Mutating a minibinder against a peroxiredoxin

The target is a thioredoxin-dependent peroxiredoxin from a Flavobacteriaceae bacterium.

Target sequence: MLNLGDKVEEFEGFNQDGRKVKLSDYLDKNLILFFYPKASTPGCTLEACNLSEHFEDFQKKGYNVLGVSADSVERQKKFKEKFNLSYDLIADVDKKIIDQFGVFGEKQFMGKTHMGIYRTTFVISKQSVITQRIDKVKTKEHHSQIQIE

Starting binder sequence: RELVRFASEEDAREFRRYVREEGLSPEEAFDEALAFYEAMGPSGSIIFNVSDDYDEQQRAHEQLKKLL

The predicted pose of the binder on its target:
Amino acid sequence: MLNLGDKVEEFEGFNQDGRKVKLSDYLDKNLILFFYPKASTPGCTLEACNLSEHFEDFQKKGYNVLGVSADSVERQKKFKEKFNLSYDLIADVDKKIIDQFGVFGEKQFMGKTHMGIYRTTFVISKQSVITQRIDKVKTKEHHSQIQIE
Amino acid sequence: RELVRFASEEDAREFRRYVREEGLSPEEAFDEALAFYEAMGPSGSIIFNVSDDYDEQQRAHEQLKKLL
Repeated sequence: MLNLGDKVEEFEGFNQDGRKVKLSDYLDKNLILFFYPKASTPGCTLEACNLSEHFEDFQKKGYNVLGVSADSVERQKKFKEKFNLSYDLIADVDKKIIDQFGVFGEKQFMGKTHMGIYRTTFVISKQSVITQRIDKVKTKEHHSQIQIE
Repeated sequence: RELVRFASEEDAREFRRYVREEGLSPEEAFDEALAFYEAMGPSGSIIFNVSDDYDEQQRAHEQLKKLL
């Protein structure tokens, strides 16, 4: 998993509209990059909506927001539209970006091991350097876990 | 109809203990259980019969909360 001080290499993917986007497209500001397990589930909806409610404040303070999951373009579009999310969602179906950040791996559930996506948020500077990593996301109040300068 | 159930009462008790010990909200608990089911399949400790549709996910969420 990438960590504080790591340089993030350029990546590309398709957003919820099927348009190709790159990491550098979002680095005109600092970037809040959050990884979520699955679009439209109760927990992922609370997390995404909480960040969307605070999107204007993030923008004013010099932060973009970008969401990533392995959901299809169509599922990301439905998720964004249903909740009027203020930011882009990447359909990382092949898990290329997910694997680059190291947020897929062994998870424990009731003492049993399975593979899954770690709900993780990174803050990335305009110089493409990780300045914060949040591993224990509190979905209802996730905005408060992010340190804004 | 039944959208979520445990394979046994013991599994239900372990789920409730896990949620308490990890400090998960009901919404976070649902997401973790669904991720586990999708990874392990029908032979796992918890069984879902739910599509990816948001409204069905919410109905399953309400059912799971009643089992907590």

All structures and binding effects described here are computed predictions, and none has been measured in an experiment.

With the starting binder as the running best, what does F to Y at position 36 do? The binder's F36, in helix 2, rests against the target's F109, K112 and H114. The mutation is predicted to be harmless but brings no gain, so it is not kept. Tyrosine touches the same residues, suggesting that the ring does the work and the hydroxyl adds little.

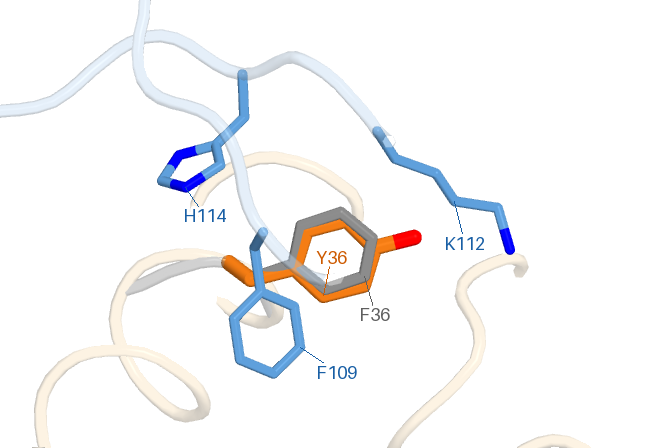
F to Y at position 36 beside target F109, K112 and H114, with the old side chain gray, the new one orange and the target's residues blue. Only one of the repeated predictions is pictured each time, with dashes for its possible hydrogen bonds; the description keeps to bonds found in a majority of the models.

How does S to D at position 45 fare? This binder loop serine hydrogen-bonds to the target's K112. Predicted binding is essentially unchanged, and serine stays. Aspartate lies against the lysine and forms a salt bridge with it, but the charge pair may gain little over a hydrogen bond once the cost of shedding water is paid.

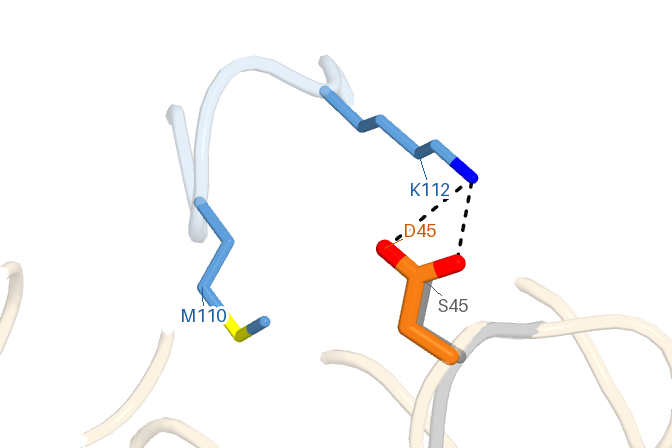
S to D at position 45, with target M110 and K112.

What follows from D to T at position 31? From helix 2, the binder's D31 hydrogen-bonds to target T41 and the backbone of G43 and C44, sits against G43, and forms a salt bridge with R119. The mutation is predicted to weaken binding greatly and is discarded. Threonine still bonds to T41 and G43 but loses C44 and R119. A pocket of backbone amides beside an arginine suits a negative charge, which a hydroxyl probably cannot replace.

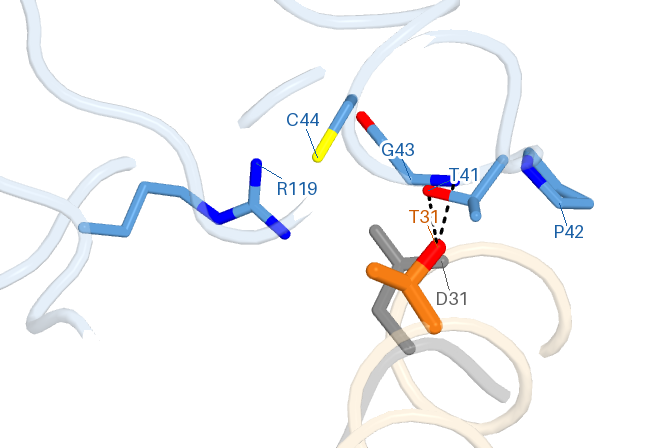
D to T at position 31, with target T41, P42, G43, C44 and R119.

What happens when a mutant combines E to Q at position 27, F to N at position 30, E to Y at position 38 and Y to D at position 54? In helix 2, the binder's E27 touches target P42 and L46 and pairs with K140, its F30 touches P42, and its E38 pairs with target K38. Its Y54, in helix 3, lies against target S40, K82 and F83. The mutant comes out behind in the prediction and is dropped. The salt bridges from positions 27 and 38 disappear, while binder D54 bonds to target S40 and K82 but leaves F83. Lost charge pairs and lost aromatic surface are both plausible causes, and this mutant cannot separate them.

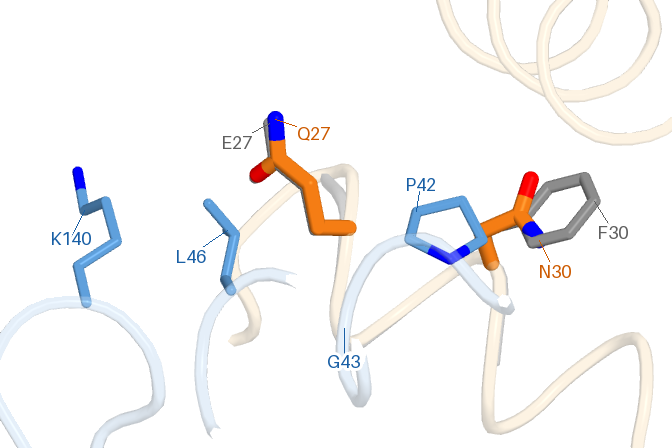
E to Q at position 27 and F to N at position 30, with target P42, G43, L46 and K140.

What about E to K at position 32, F to Y at position 36, Y to W at position 54 and Q to N at position 57? The binder's E32, in helix 2, pairs with target K107 and touches F109. Binder F36 and Y54 hold the contacts already described, and Q57 in helix 3 grazes target S40, T41 and P42. The combination is computed to be strongly unfavorable and is set aside. Binder W54 adds contact with target T45 and N57 bonds to the S40 backbone, but the K107 salt bridge is gone and binder E28 lets go of target T139. Since the change at 36 was harmless alone, suspicion falls on the others, particularly the charge reversal near a target lysine.

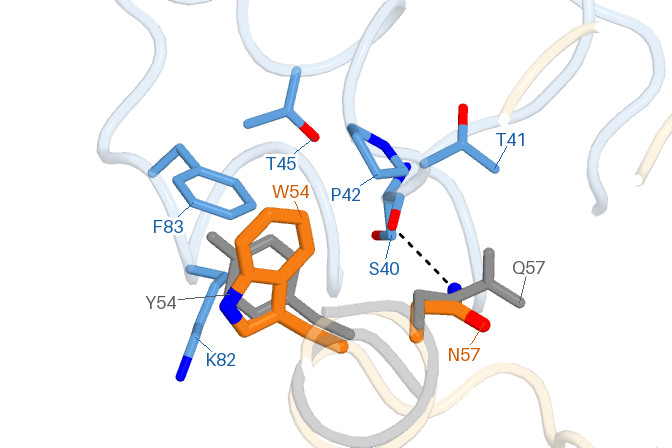
Y to W at position 54 and Q to N at position 57, with target S40, T41, P42, T45, K82 and F83.

What is the effect of F to V at position 15? The binder's F15, in helix 1, nestles against target F109 and M110. The mutation is predicted to be harmful, so phenylalanine remains. Valine reaches only M110, and although binder I46 now meets F109, binder E27 loses target K140 and E28 loosens on T139. A large side chain here probably both covers the hydrophobic patch and steadies the binder's position.

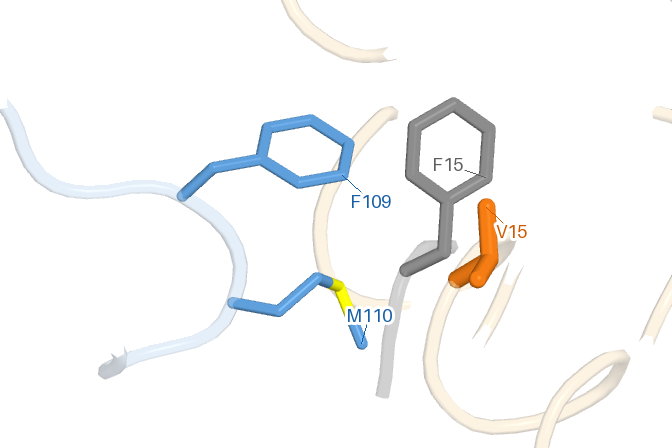
F to V at position 15, with target F109 and M110.

Where does a mutant land with E to Q at position 27, E to A at position 28, E to R at position 38 and D to T at position 52? Binder E27 and E38 pair with target K140 and K38, and E28 in helix 2 hydrogen-bonds to the side chain and backbone of target T139. The binder's loop residue D52 pairs with target K38 and R75. This mutant falls far behind in the prediction and is abandoned. It cannot be placed reliably on the target, so its contacts are unknown. Removing so much negative charge opposite a basic surface is a likely cause.

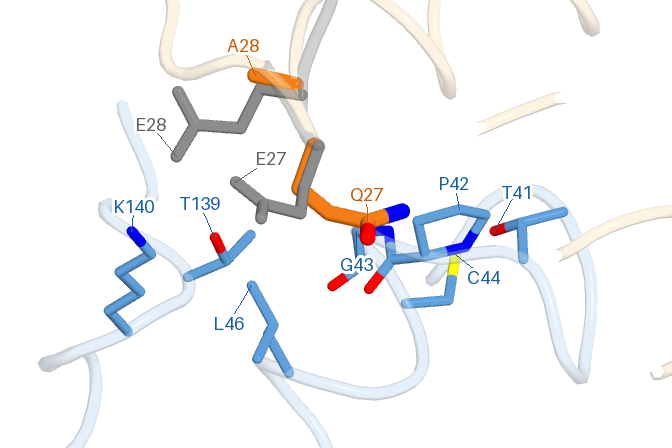
E to Q at position 27 and E to A at position 28, overlaid on the earlier design's pose near target P42, L46, T139 and K140.

What comes of E to S at position 14, Y to E at position 18, D to M at position 31 and S to Y at position 45? In helix 1, binder E14 brushes target M110, while Y18 covers F109 and M110 and bonds to the Q108 backbone. Binder D31 occupies the pocket by target R119, and S45 bonds to target K112. The set is predicted to weaken binding sharply and is not retained. The new residues at 14, 18 and 45 all touch target M110, but binder M31 merely leans on target P37 and T41, with none of aspartate's polar bonds. Bonds to target K140 and T139 also vanish. The loss of D31 could be explanation enough, though the other mutations may contribute.

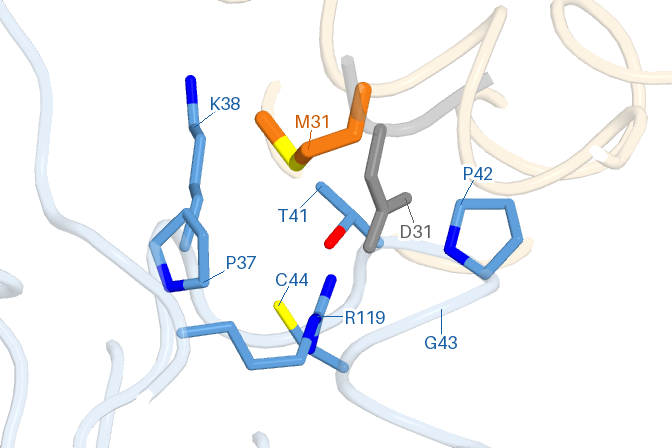
D to M at position 31, with target P37, T41, G43, C44 and R119.

How does the binder respond to E to R at position 28, F to N at position 36, D to Y at position 52 and D to Q at position 55? Binder E28 holds target T139, F36 lies on F109, K112 and H114, and D52 pairs with K38 and R75. Binder D55, in helix 3, only just reaches target K82. Together the mutations are predicted to be very harmful, and none is kept. No dependable arrangement of the complex emerges. Acidic groups and an aromatic contact are removed at once, so the blame cannot be assigned.

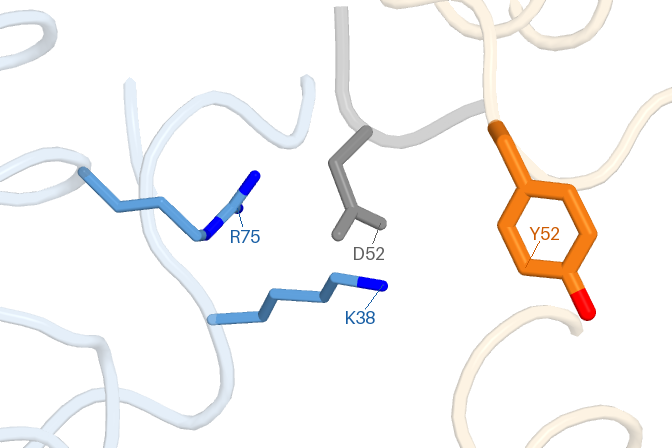
D to Y at position 52, overlaid on the earlier design's pose near target K38 and R75.

What does Q to Y at position 57 change? The binder's Q57 makes only glancing contact with target S40, T41 and P42. The mutation is predicted to strengthen binding, and this mutant becomes the running best. Tyrosine settles against target K38, S40 and T41, and its broad ring probably fills space that glutamine left open.

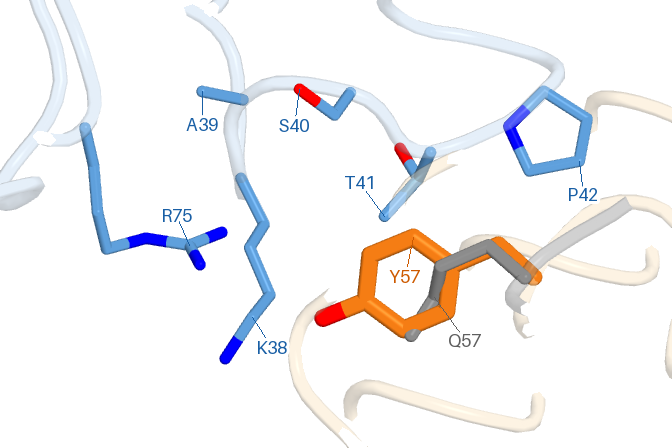
Q to Y at position 57, with target K38, S40, T41 and P42.

On that background, what does L to A at position 34 do? The binder's L34, in helix 2, is at the very edge of contact with target K38 and T41. Alanine is computed to be highly unfavorable, so leucine stays. The smaller residue has no stable contact with the target, and binder E28 loses a hydrogen bond to target T139. These differences hardly explain so large an effect. Leucine may support the binder's own fold or shield nearby D31 from water.

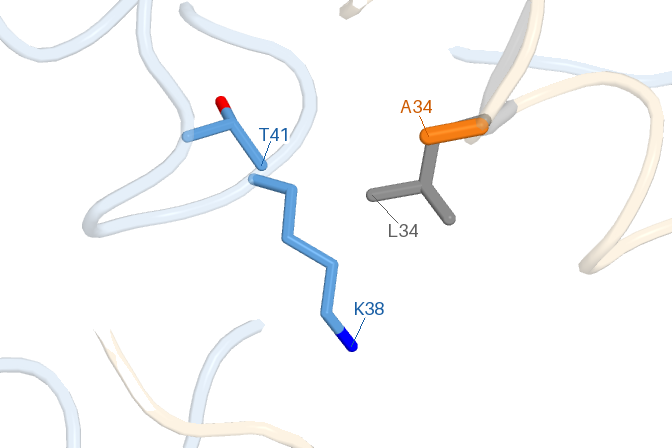
L to A at position 34, with target K38 and T41.

How does S to D at position 45 behave with Y57 present? The binder's serine still hydrogen-bonds to target K112. Once again the prediction shows no real difference, and the running best stands. Aspartate makes the same salt bridge as before, suggesting that either polar partner serves this lysine.

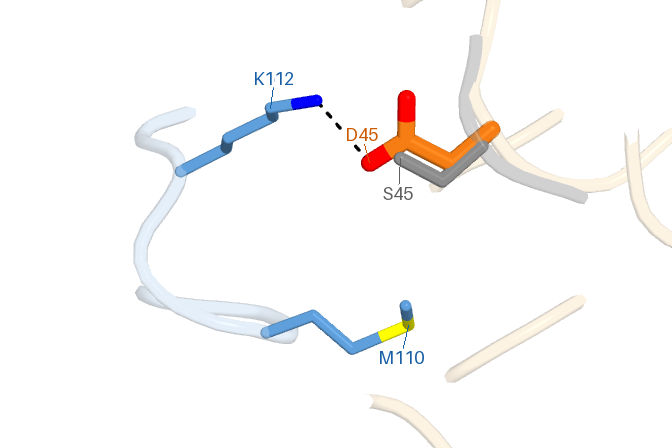
S to D at position 45 in the Y57 binder, with target M110 and K112.

What results from D to E at position 52? The binder's D52 forms salt bridges with target K38 and R75, and also meets R75 through close contact and a backbone hydrogen bond. The mutation is predicted to be neutral and is not adopted. Glutamate lacks the backbone bond but keeps the salt bridges. The long, flexible target side chains can presumably adjust to either acid.

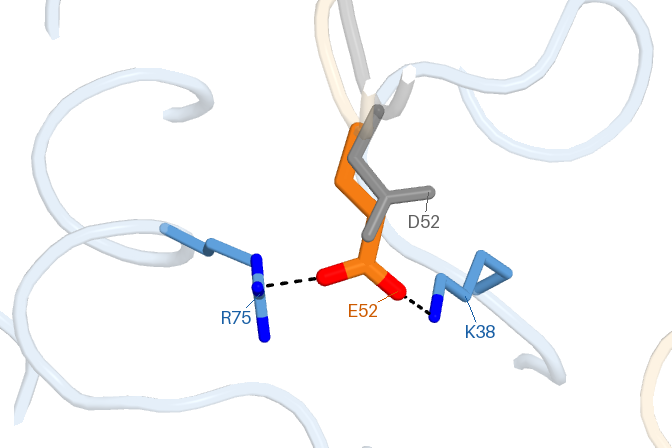
D to E at position 52, with target K38 and R75.

How does E to F at position 27 turn out? The binder's E27 lies against target P42 and L46 and pairs with K140. The mutant comes out well behind in the prediction, by a large margin, and glutamate is retained. Phenylalanine touches target P42, G43 and L46 but gives up the salt bridge. Despite some new contacts elsewhere, binder D31 loses its hydrogen bonds to target T41 and G43, and E28 loses a bond to T139. The bulky ring probably nudges helix 2 out of its preferred seat.

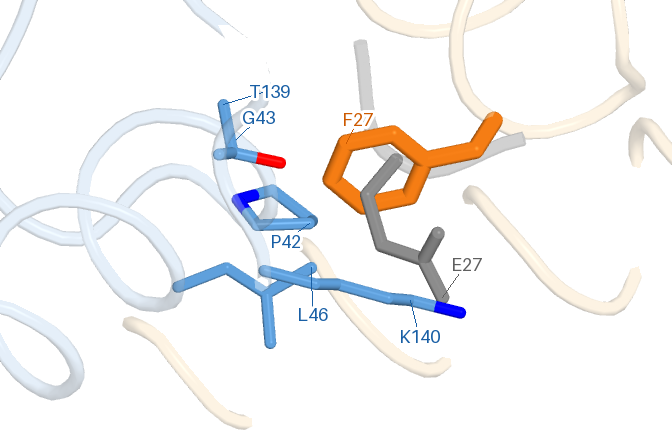
E to F at position 27, with target P42, G43, L46, T139 and K140.

What is the joint effect of Y to F at position 18, F to Y at position 30, Y to N at position 57 and H to L at position 61? Binder Y18 covers target F109 and M110 and bonds to the Q108 backbone, and Y57 touches K38, S40 and T41. Binder F30 and H61, the latter in helix 3, both touch target P42. The mutant comes out ahead in the prediction and becomes the running best. Binder F18 keeps the hydrophobic contacts without the hydrogen bond, while N57 only skims target P42. Binder Y30 and L61 stay on that proline, joined by Q58, and binder I46 and Y54 gain target F109 and T45, respectively. A snugger fit around the proline may outweigh the contacts lost at 57, but no single mutation can be credited.

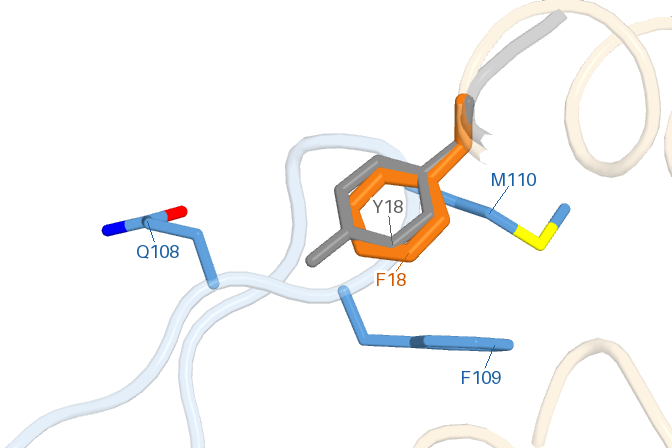
Y to F at position 18, with target Q108, F109 and M110.

What does D to S at position 31 do in this setting? The binder's D31 still engages target T41, G43, C44 and R119. Serine is predicted to weaken binding severely and is not carried forward. Like threonine, it bonds to T41 and G43 while losing C44 and R119, and binder Q58 also slips off target P42. With small hydroxyl residues and methionine all faring poorly, the pocket appears to need the carboxylate.

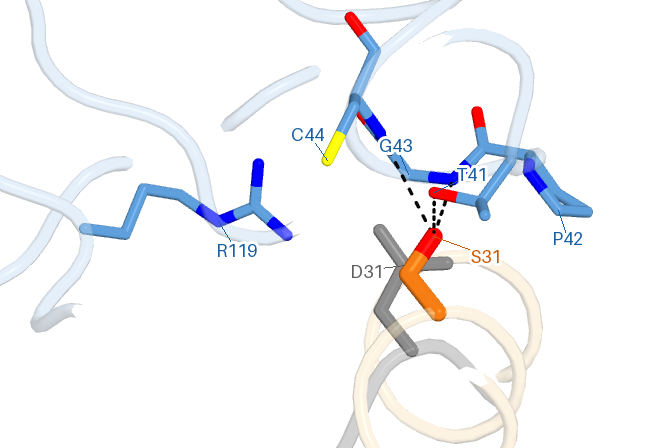
D to S at position 31, with target T41, P42, G43, C44 and R119.

The best design overall carries Y to F at position 18, F to Y at position 30, Q to N at position 57 and H to L at position 61. It comes out far ahead of the starting binder in the prediction, and its interface is modelled with confidence.

Final binder sequence: RELVRFASEEDAREFRRFVREEGLSPEEAYDEALAFYEAMGPSGSIIFNVSDDYDENQRALEQLKKLL

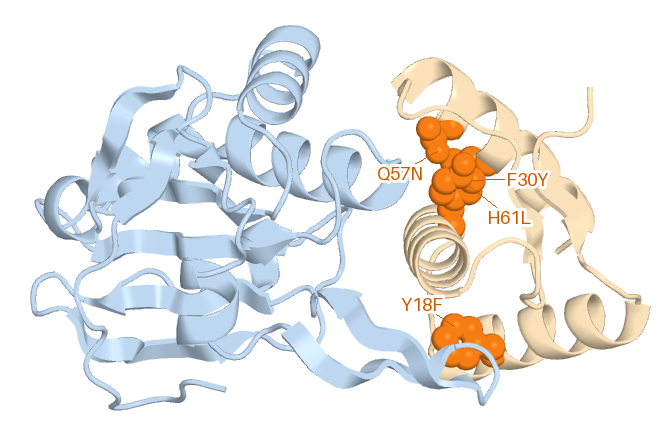
The final complex, with the target pale blue, the binder pale orange and the side chains that differ from the start shown as orange spheres.

The predictions favor, above all, an aspartate at binder position 31, facing target T41, G43, C44 and R119. They also favor acids at binder positions 28, 32, 38 and 52, facing target T139, K107, K38 and R75, though these were removed only in combination. Either acid serves at 52, and serine or aspartate at 45. Glutamate is preferred to phenylalanine at 27, perhaps for its fit, since the final design lacks the salt bridge to target K140.

The target's F109 and M110 patch is best served in these models by aromatic binder residues at 15, 18 and 36. Its P42 is surrounded by binder E27, Y30, Q58 and L61, while binder Y54 covers target K82 and F83. Tyrosine at 57 is predicted to help on its own, yet the best design does without it. The predictions argue against shrinking binder F15 or L34, placing a bulky ring at 27, replacing D31 with a neutral residue, or stripping negative charge from the face that meets the target's lysines and arginines.